Researcher: The target is a group-specific protein from Bacillaceae: MLNSLPKEVKISVTRSISSAFEKYMESIQWDEQTYAIDQFLAYWRTYAEENASWFRQLDDEIKRDPRFHEELAEKINDVIEKILNEPPTEQEIRTLNELIGRLGVDDIDYTCKMEAKYHIRRLTEQETGRRSQNGKQ
The starting design is a 68-residue minibinder: DEEEELKEMLKAAEKMMKKFKEKEEEIKKLAEEGGISGAELKRLLRAVKRAAARVYLFYLFVLDSLSQ

Predicted starting complex, target first:
């Protein structure tokens, strides 16, 4: 079902998952003990309805098919696993270490690229004095 | 009828989701007691979440079917 859709749709599915995951994890400050898969999936569903035309255009028959559910769950799990297992680049590590040193903050525990980039954004904004900011991305 | 069957499936999914949350709490307590490393904590929690995602996605689509 999902696997038979056009390549453009499959790419859009992947992007909706990765974009929603990034925003969700940012909203909980990458606290992995707070991370709840049911909360993420509810967030992602809302995100897809608002931002992904493929989701809005799916036939109800497809949405009710158990094969579609299984394929979609597998895809979501695979995208999240890939994100969580991708290491930051050497440049990202250097940038983060330089920020930590300049700001005099405690060392930060991170394991993947997306998490490291979150901290780079967070510390960069702290350095510019935007501690209560709205709308910065 | 079909609506009652969907409600029973929903209840079963909720029960399974509760069990997954209990397992996550058990794993977190083991880490607090020093029984596993921080890396093992992350690995085990992620494995539970991978299994739970299948159940919760099913739950979301059953909810949609009931709310038509």
């Amino acid at each position: 079902m999902l696997n038979s859709l056009p390549k453009e749709v499959k790419i859009s599915v992947t992007r909706s998952i990765s974009s929603a995951f990034e925003k969700y994890m940012e909203s909980i400050q990458w606290d992995e003990q707070t991370y709840a898969i049911d909360q993420f999936l509810a967030y992602w569903r809302t995100y897809a309805e608002e931002n992904a035309s493929w989701f809005r255009q799916l036939d109800d028959e497809i949405k009710r098919d158990p094969r579609f559910h299984e394929e979609l769950a597998e895809k979501i799990n695979d995208v999240i696993e890939k994100i969580l297992n991708e290491p930051p680049t050497e440049q990202e590590i250097r940038t983060l270490n330089e920020l930590i040193g300049r700001l005099g903050v405690d060392d930060i525990d991170y394991t993947c690229k997306m998490e490291a980039k979150y901290h780079i954004r967070r510390l960069t904004e702290q350095e510019t004095g935007r501690r209560s900011q709205n709308g910065k991305q | 009828d079909e609506e009652e069957e969907l409600k029973e499936m929903l209840k079963a999914a909720e029960k399974m989701m509760k069990k997954f949350k209990e397992k996550e709490e058990e794993i977190k307590k083991l880490a607090e007691e020093g029984g596993i490393s921080g890396a093992e904590l992350k690995r085990l929690l992620r494995a539970v979440k991978r299994a739970a995602a299948r159940v919760y996605l099913f739950y979301l689509f059953v909810l949609d079917s009931l709310s038509q």
Where do they meet?

Modeller: The binder's second helix lies along a mostly helical site, covering the target's hydrophobic I37, L41, L72 and I76, with charged residues such as D38, R45 and E81 around them. All structures and outcomes here are computed, and none is measured. Each variant mutates the reference, the best binder so far, and is compared with it.

Researcher: What does A53→T/S65→L do?

Modeller: The calculation favors it, making it the reference. A53 touched only target I37, whereas threonine fits against L41, A73 and I76 and hydrogen-bonds to N77. L65 settles against target R64. Either gain could be responsible.

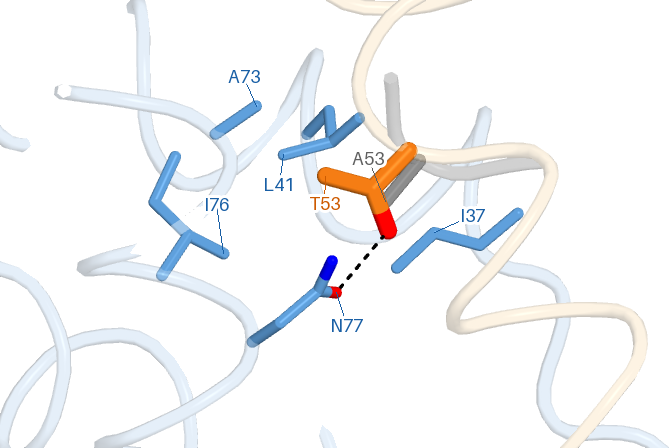
A53→T near target I37, L41, A73, I76 and N77, with the old side chain gray, the new orange and target residues blue. Throughout, dashed lines are the polar contacts of just the one model drawn; the text goes by what most predictions agree on, which may be fewer bonds.

Researcher: And K21→Q/R50→L?

Modeller: It is strongly disfavored. In the first helix, Q21 gives up the salt bridge to target D38. L50 still rests on target N77 but cannot pair with D78 and E81 as arginine did, probably leaving those acids poorly compensated.

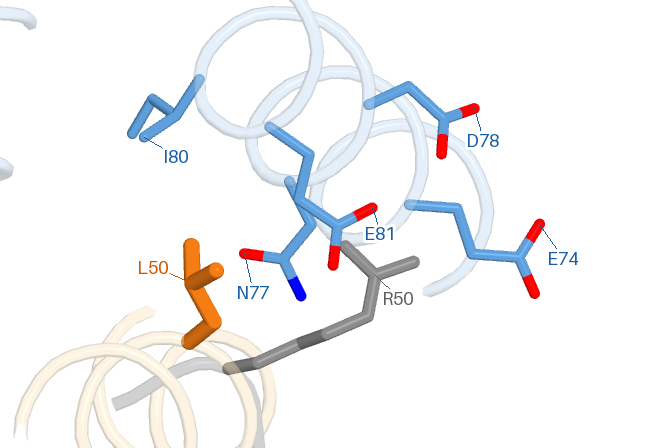
R50→L beside target N77, D78, I80 and E81.

Researcher: How about K42→E/R50→A/L57→V?

Modeller: The calculation disfavors it. E42 loses contact with target E32, which may repel it, and A50 keeps only a backbone hydrogen bond to N77. Valine is too short to reach target W44, L72 and I76, which leucine covered.

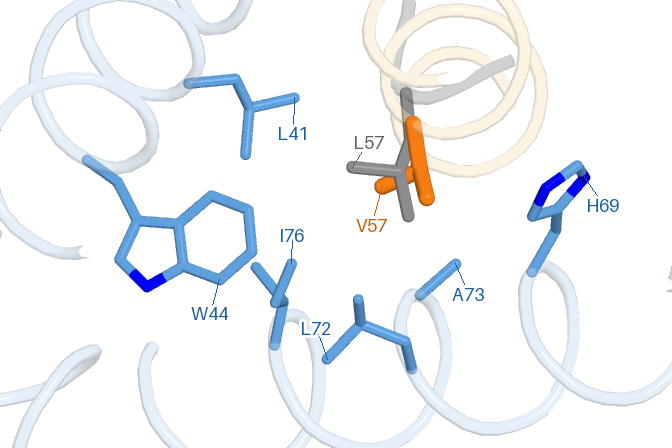
L57→V among target W44, L72, A73 and I76.

Researcher: What happens with L41→Y/K49→G/T53→D?

Modeller: This is heavily disfavored, and the binder shifts. G49 loses lysine's packing and backbone hydrogen bond at target Y35. D53 bonds to Y35 instead of N77, leaving threonine's largely hydrophobic niche, where a charge probably fits badly. Binder position 41 stays peripheral.

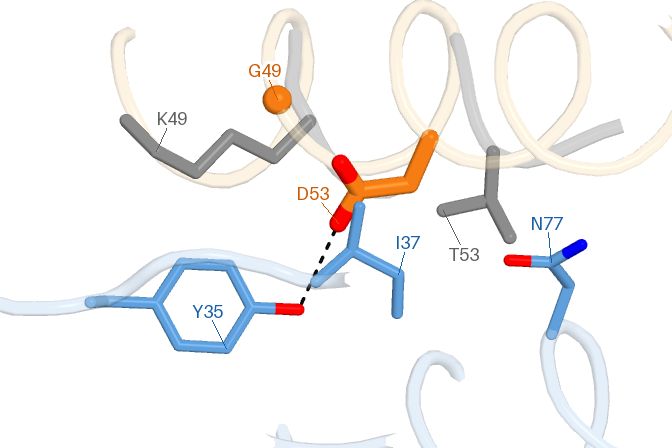
T53→D and K49→G near target Y35, I37 and N77, with the old binder laid onto the new pose.

Researcher: And R50→K/Y56→A?

Modeller: The calculation is about indifferent, so the reference stands. Lysine loses target D78 but keeps the E81 salt bridge. A56 gives up tyrosine's packing on target I37 and L41, suggesting that the ring is dispensable.

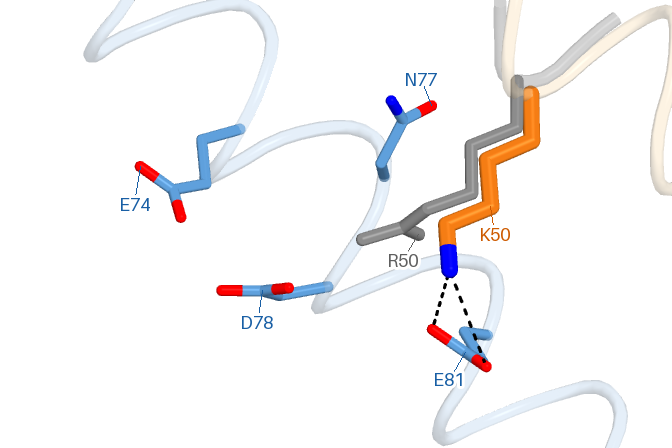
R50→K beside target N77, D78 and E81.

Researcher: What about K21→H/L57→Y/L60→I?

Modeller: It is neither favored nor disfavored. Y57 keeps leucine's contacts and adds a hydrogen bond to target H69, while I60 still covers L41. H21 loses the D38 salt bridge, so that pairing may be expendable, or offset here.

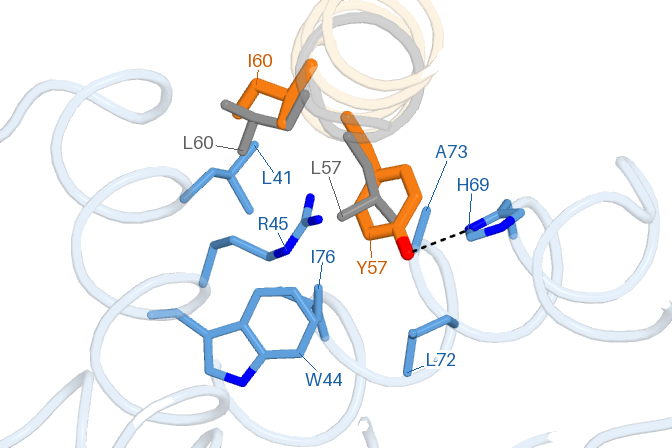
L57→Y and L60→I near target L41, W44, H69 and L72.

Researcher: How does E2→I/R50→K/F58→D fare?

Modeller: It is favored and becomes the reference. D58 replaces phenylalanine's packing on target H69 with a hydrogen bond, and binder R54 gains one to the backbone of P66. K50 again holds target E81, while I2 makes no lasting contact. The H69 bond is a plausible cause, though it isn't isolated.

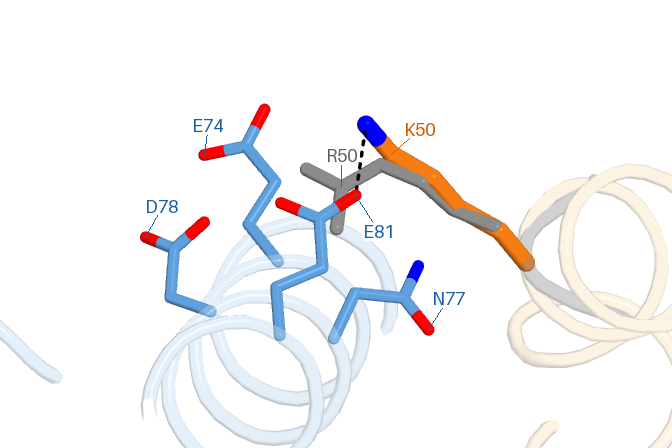
R50→K with target N77, D78 and E81.

Researcher: And G38→K/R54→K/Y56→A?

Modeller: The calculation favors this, and it takes over as the reference. K54 loses the bond to target P66 but still lies across H69, E70 and A73. With tyrosine trimmed away, binder M17 reaches target D38 and binder L57 reaches L41, perhaps through closer seating. K38 makes no lasting contact, though lysine generally suits a helix better than glycine.

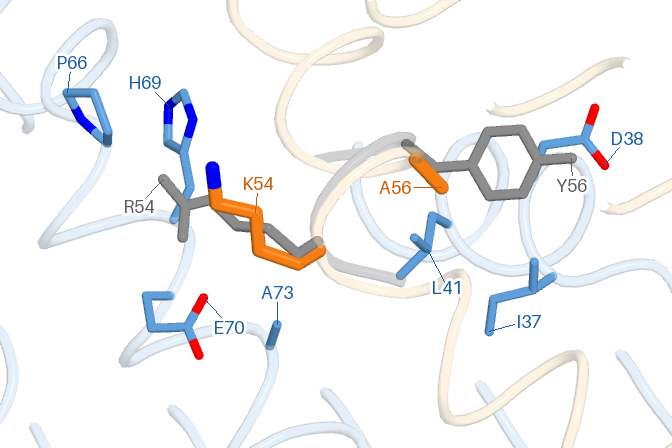
R54→K and Y56→A near target D38, L41, H69, E70 and A73.

Researcher: What of M17→Y/K49→L/L65→Q?

Modeller: It is disfavored by a wide margin. L49 still touches target Y35 but cannot hydrogen-bond to its backbone, and it trades I37 for I80. Y17 only grazes target D38, and Q65 loses leucine's packing on D60, K63 and R64. The grip seems to loosen in several places at once.

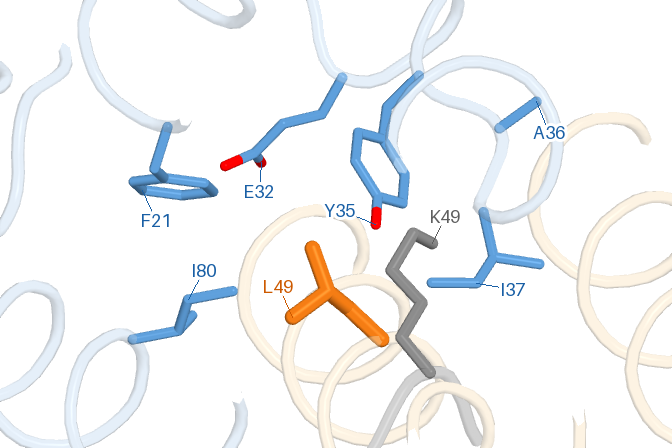
K49→L near target Y35, I37 and I80.

Researcher: And K42→A/K54→G/L57→Y?

Modeller: The calculation strongly disfavors it. A42 scarcely reaches target E32, and Y57 picks up W44 but loses L41 and A73. Glycine removes the side chain covering target H69 and E70 and may destabilize the helix. Since Y57 was tolerated earlier, the two truncations are likelier causes.

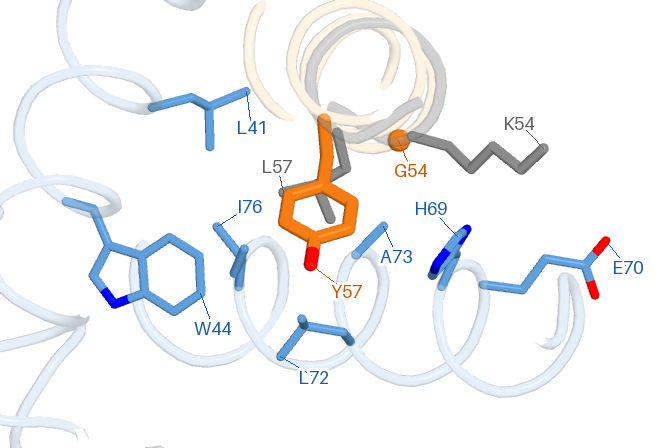
L57→Y and K54→G near target W44, H69, E70 and A73.

Researcher: What does K54→F/A56→L/L60→F give?

Modeller: That combination is disfavored. F54 moves from target H69 toward E74, L56 presses on I37, D38 and L41, and F60 adds A42. Yet the contacts gained earlier by binder M17 and L57 disappear, so the bulk may prop the partners apart.

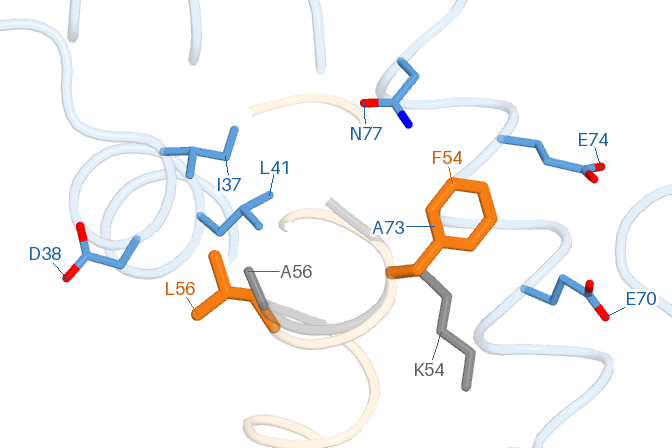
K54→F and A56→L near target I37, L41, E70 and E74.

Researcher: And R46→H/K50→L?

Modeller: The calculation disfavors the pair. H46 lies against target Y35 and L84 but loses the E32 salt bridge. L50 exchanges the E81 salt bridge for packing on I80 and E81, apparently a poor substitute.

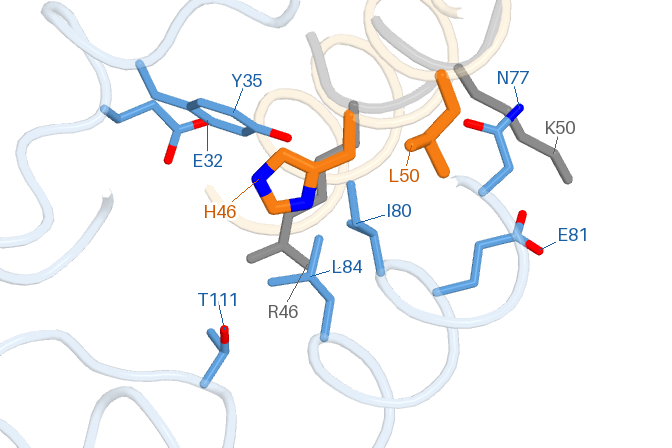
K50→L and R46→H near target E32, Y35, I80 and E81.

Researcher: How about I2→F/L60→F/F61→M?

Modeller: It comes out disfavored. F61 nestled among target F55, K63, F68, H69 and L72, and methionine retains only H69, probably underfilling that pocket. F60 spreads onto target D38 and A42, binder L65 loses D60 and K63, and F2 stays clear of the target.

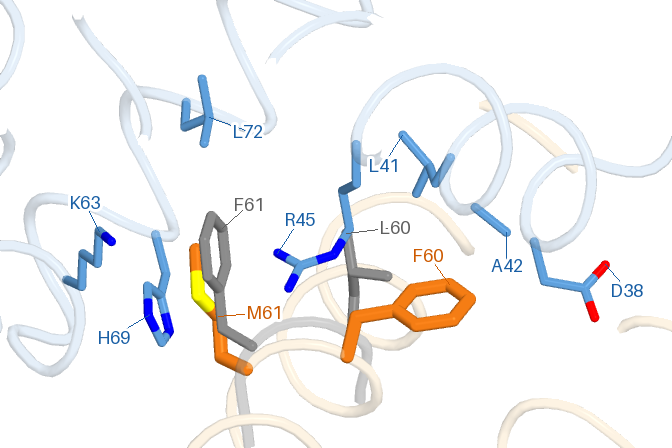
F61→M and L60→F near target L41, K63, H69 and L72.

Researcher: What about K28→D/K42→I/A52→G?

Modeller: It is sharply disfavored, and no reliable bound arrangement emerges, so the new contacts are unknown. K28 had hydrogen-bonded to the backbone of target Q33, K42 had rested on E32, and A52 had brushed I37. Removing lysines near an acidic loop could hurt, as could glycine within a helix.

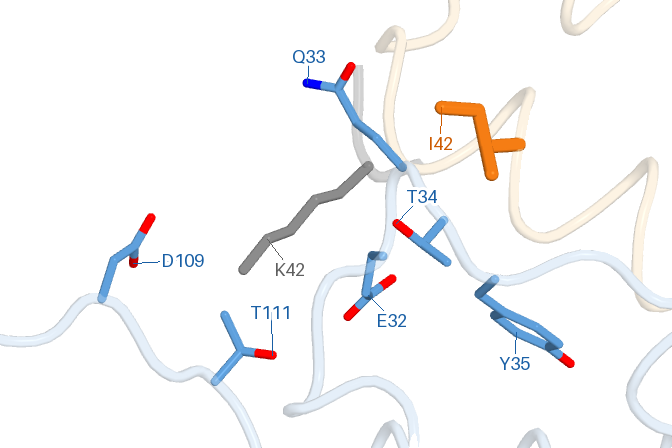
K42→I near target E32, Q33 and D109, with the variant laid onto the earlier design's pose.

Researcher: And L6→D/M17→A/D58→E?

Modeller: The calculation disfavors it. D6 gains a salt bridge to target R64, which leucine barely reached. However, A17 loses D38, and the longer E58 touches H69 without hydrogen-bonding. Those losses may outweigh the new pairing.

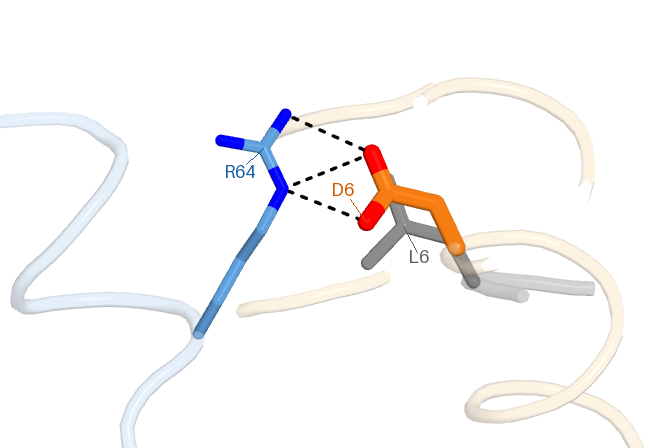
L6→D beside target R64.

Researcher: What happens with M9→D/K50→H/K54→L?

Modeller: The calculation rates it about level, and the reference stays. H50 replaces the salt bridge to target E81 with a hydrogen bond. L54 covers H69, E70 and A73 as lysine did, suggesting that shape matters more than charge there. D9 loses only a glancing contact with target R64.

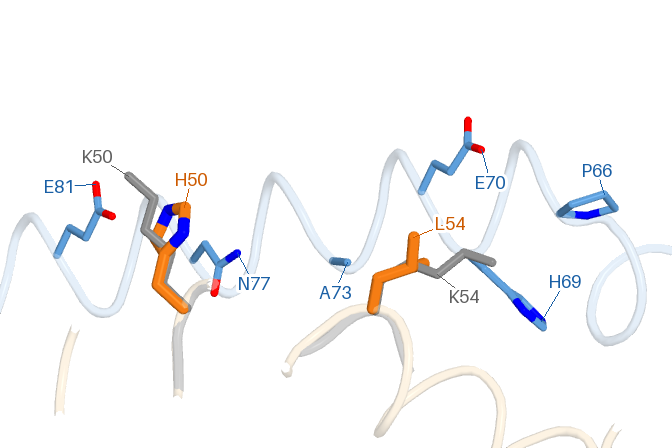
K54→L and K50→H near target H69, E70, A73 and E81.

Researcher: And R46→K/K50→M?

Modeller: This is disfavored. K46 loses target E32 and L84, although binder K42 takes over the E32 salt bridge. M50 rests on target N77 but offers E81 no polar partner. Binder K49 also loses its bond to Y35.

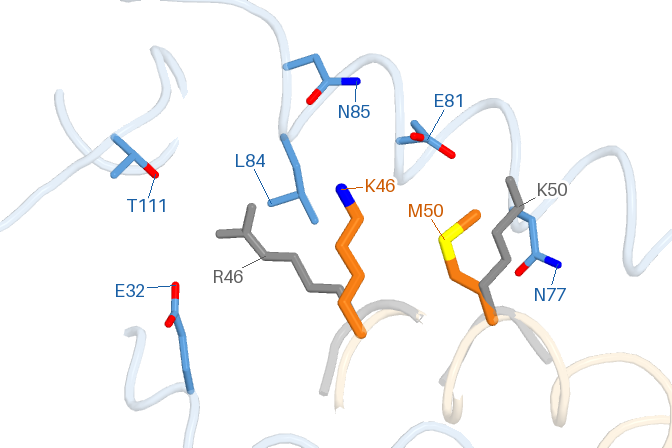
K50→M and R46→K near target E32, N77, E81 and L84.

Researcher: Which design is best overall?

Modeller: The reference carrying E2→I/G38→K/R50→K/A53→T/R54→K/Y56→A/F58→D/S65→L, which the calculation strongly favors over the start and models with a confident interface: DIEEELKEMLKAAEKMMKKFKEKEEEIKKLAEEGGISKAELKRLLRAVKKAATKVALDYLFVLDLLSQ

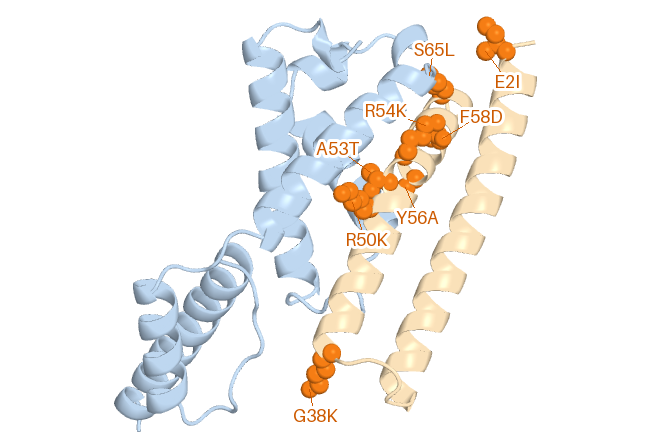
The final complex, with the target pale blue, the binder pale orange and side chains that differ from the start as orange spheres.

Researcher: So what does this target want?

Modeller: Mutations came in groups, so individual roles are inferred. The predictions favor a hydrophobic run of binder L57, L60, F61 and L65, reaching from target L41 and L72 to R64. Beside it, they favor T53 bonding to target N77, D58 bonding to H69, and lysine or leucine at binder position 54. Position 56 can stay small.

Toward the target's acidic side, they favor binder K28, K42, R46 and K49 along the E32 to Y35 loop, and lysine, arginine or histidine at position 50 to engage E81. They disfavor variants with a nonpolar residue at 50, aspartate at 53, glycine in the second helix, phenylalanine at 60, or smaller side chains at 57 and 61.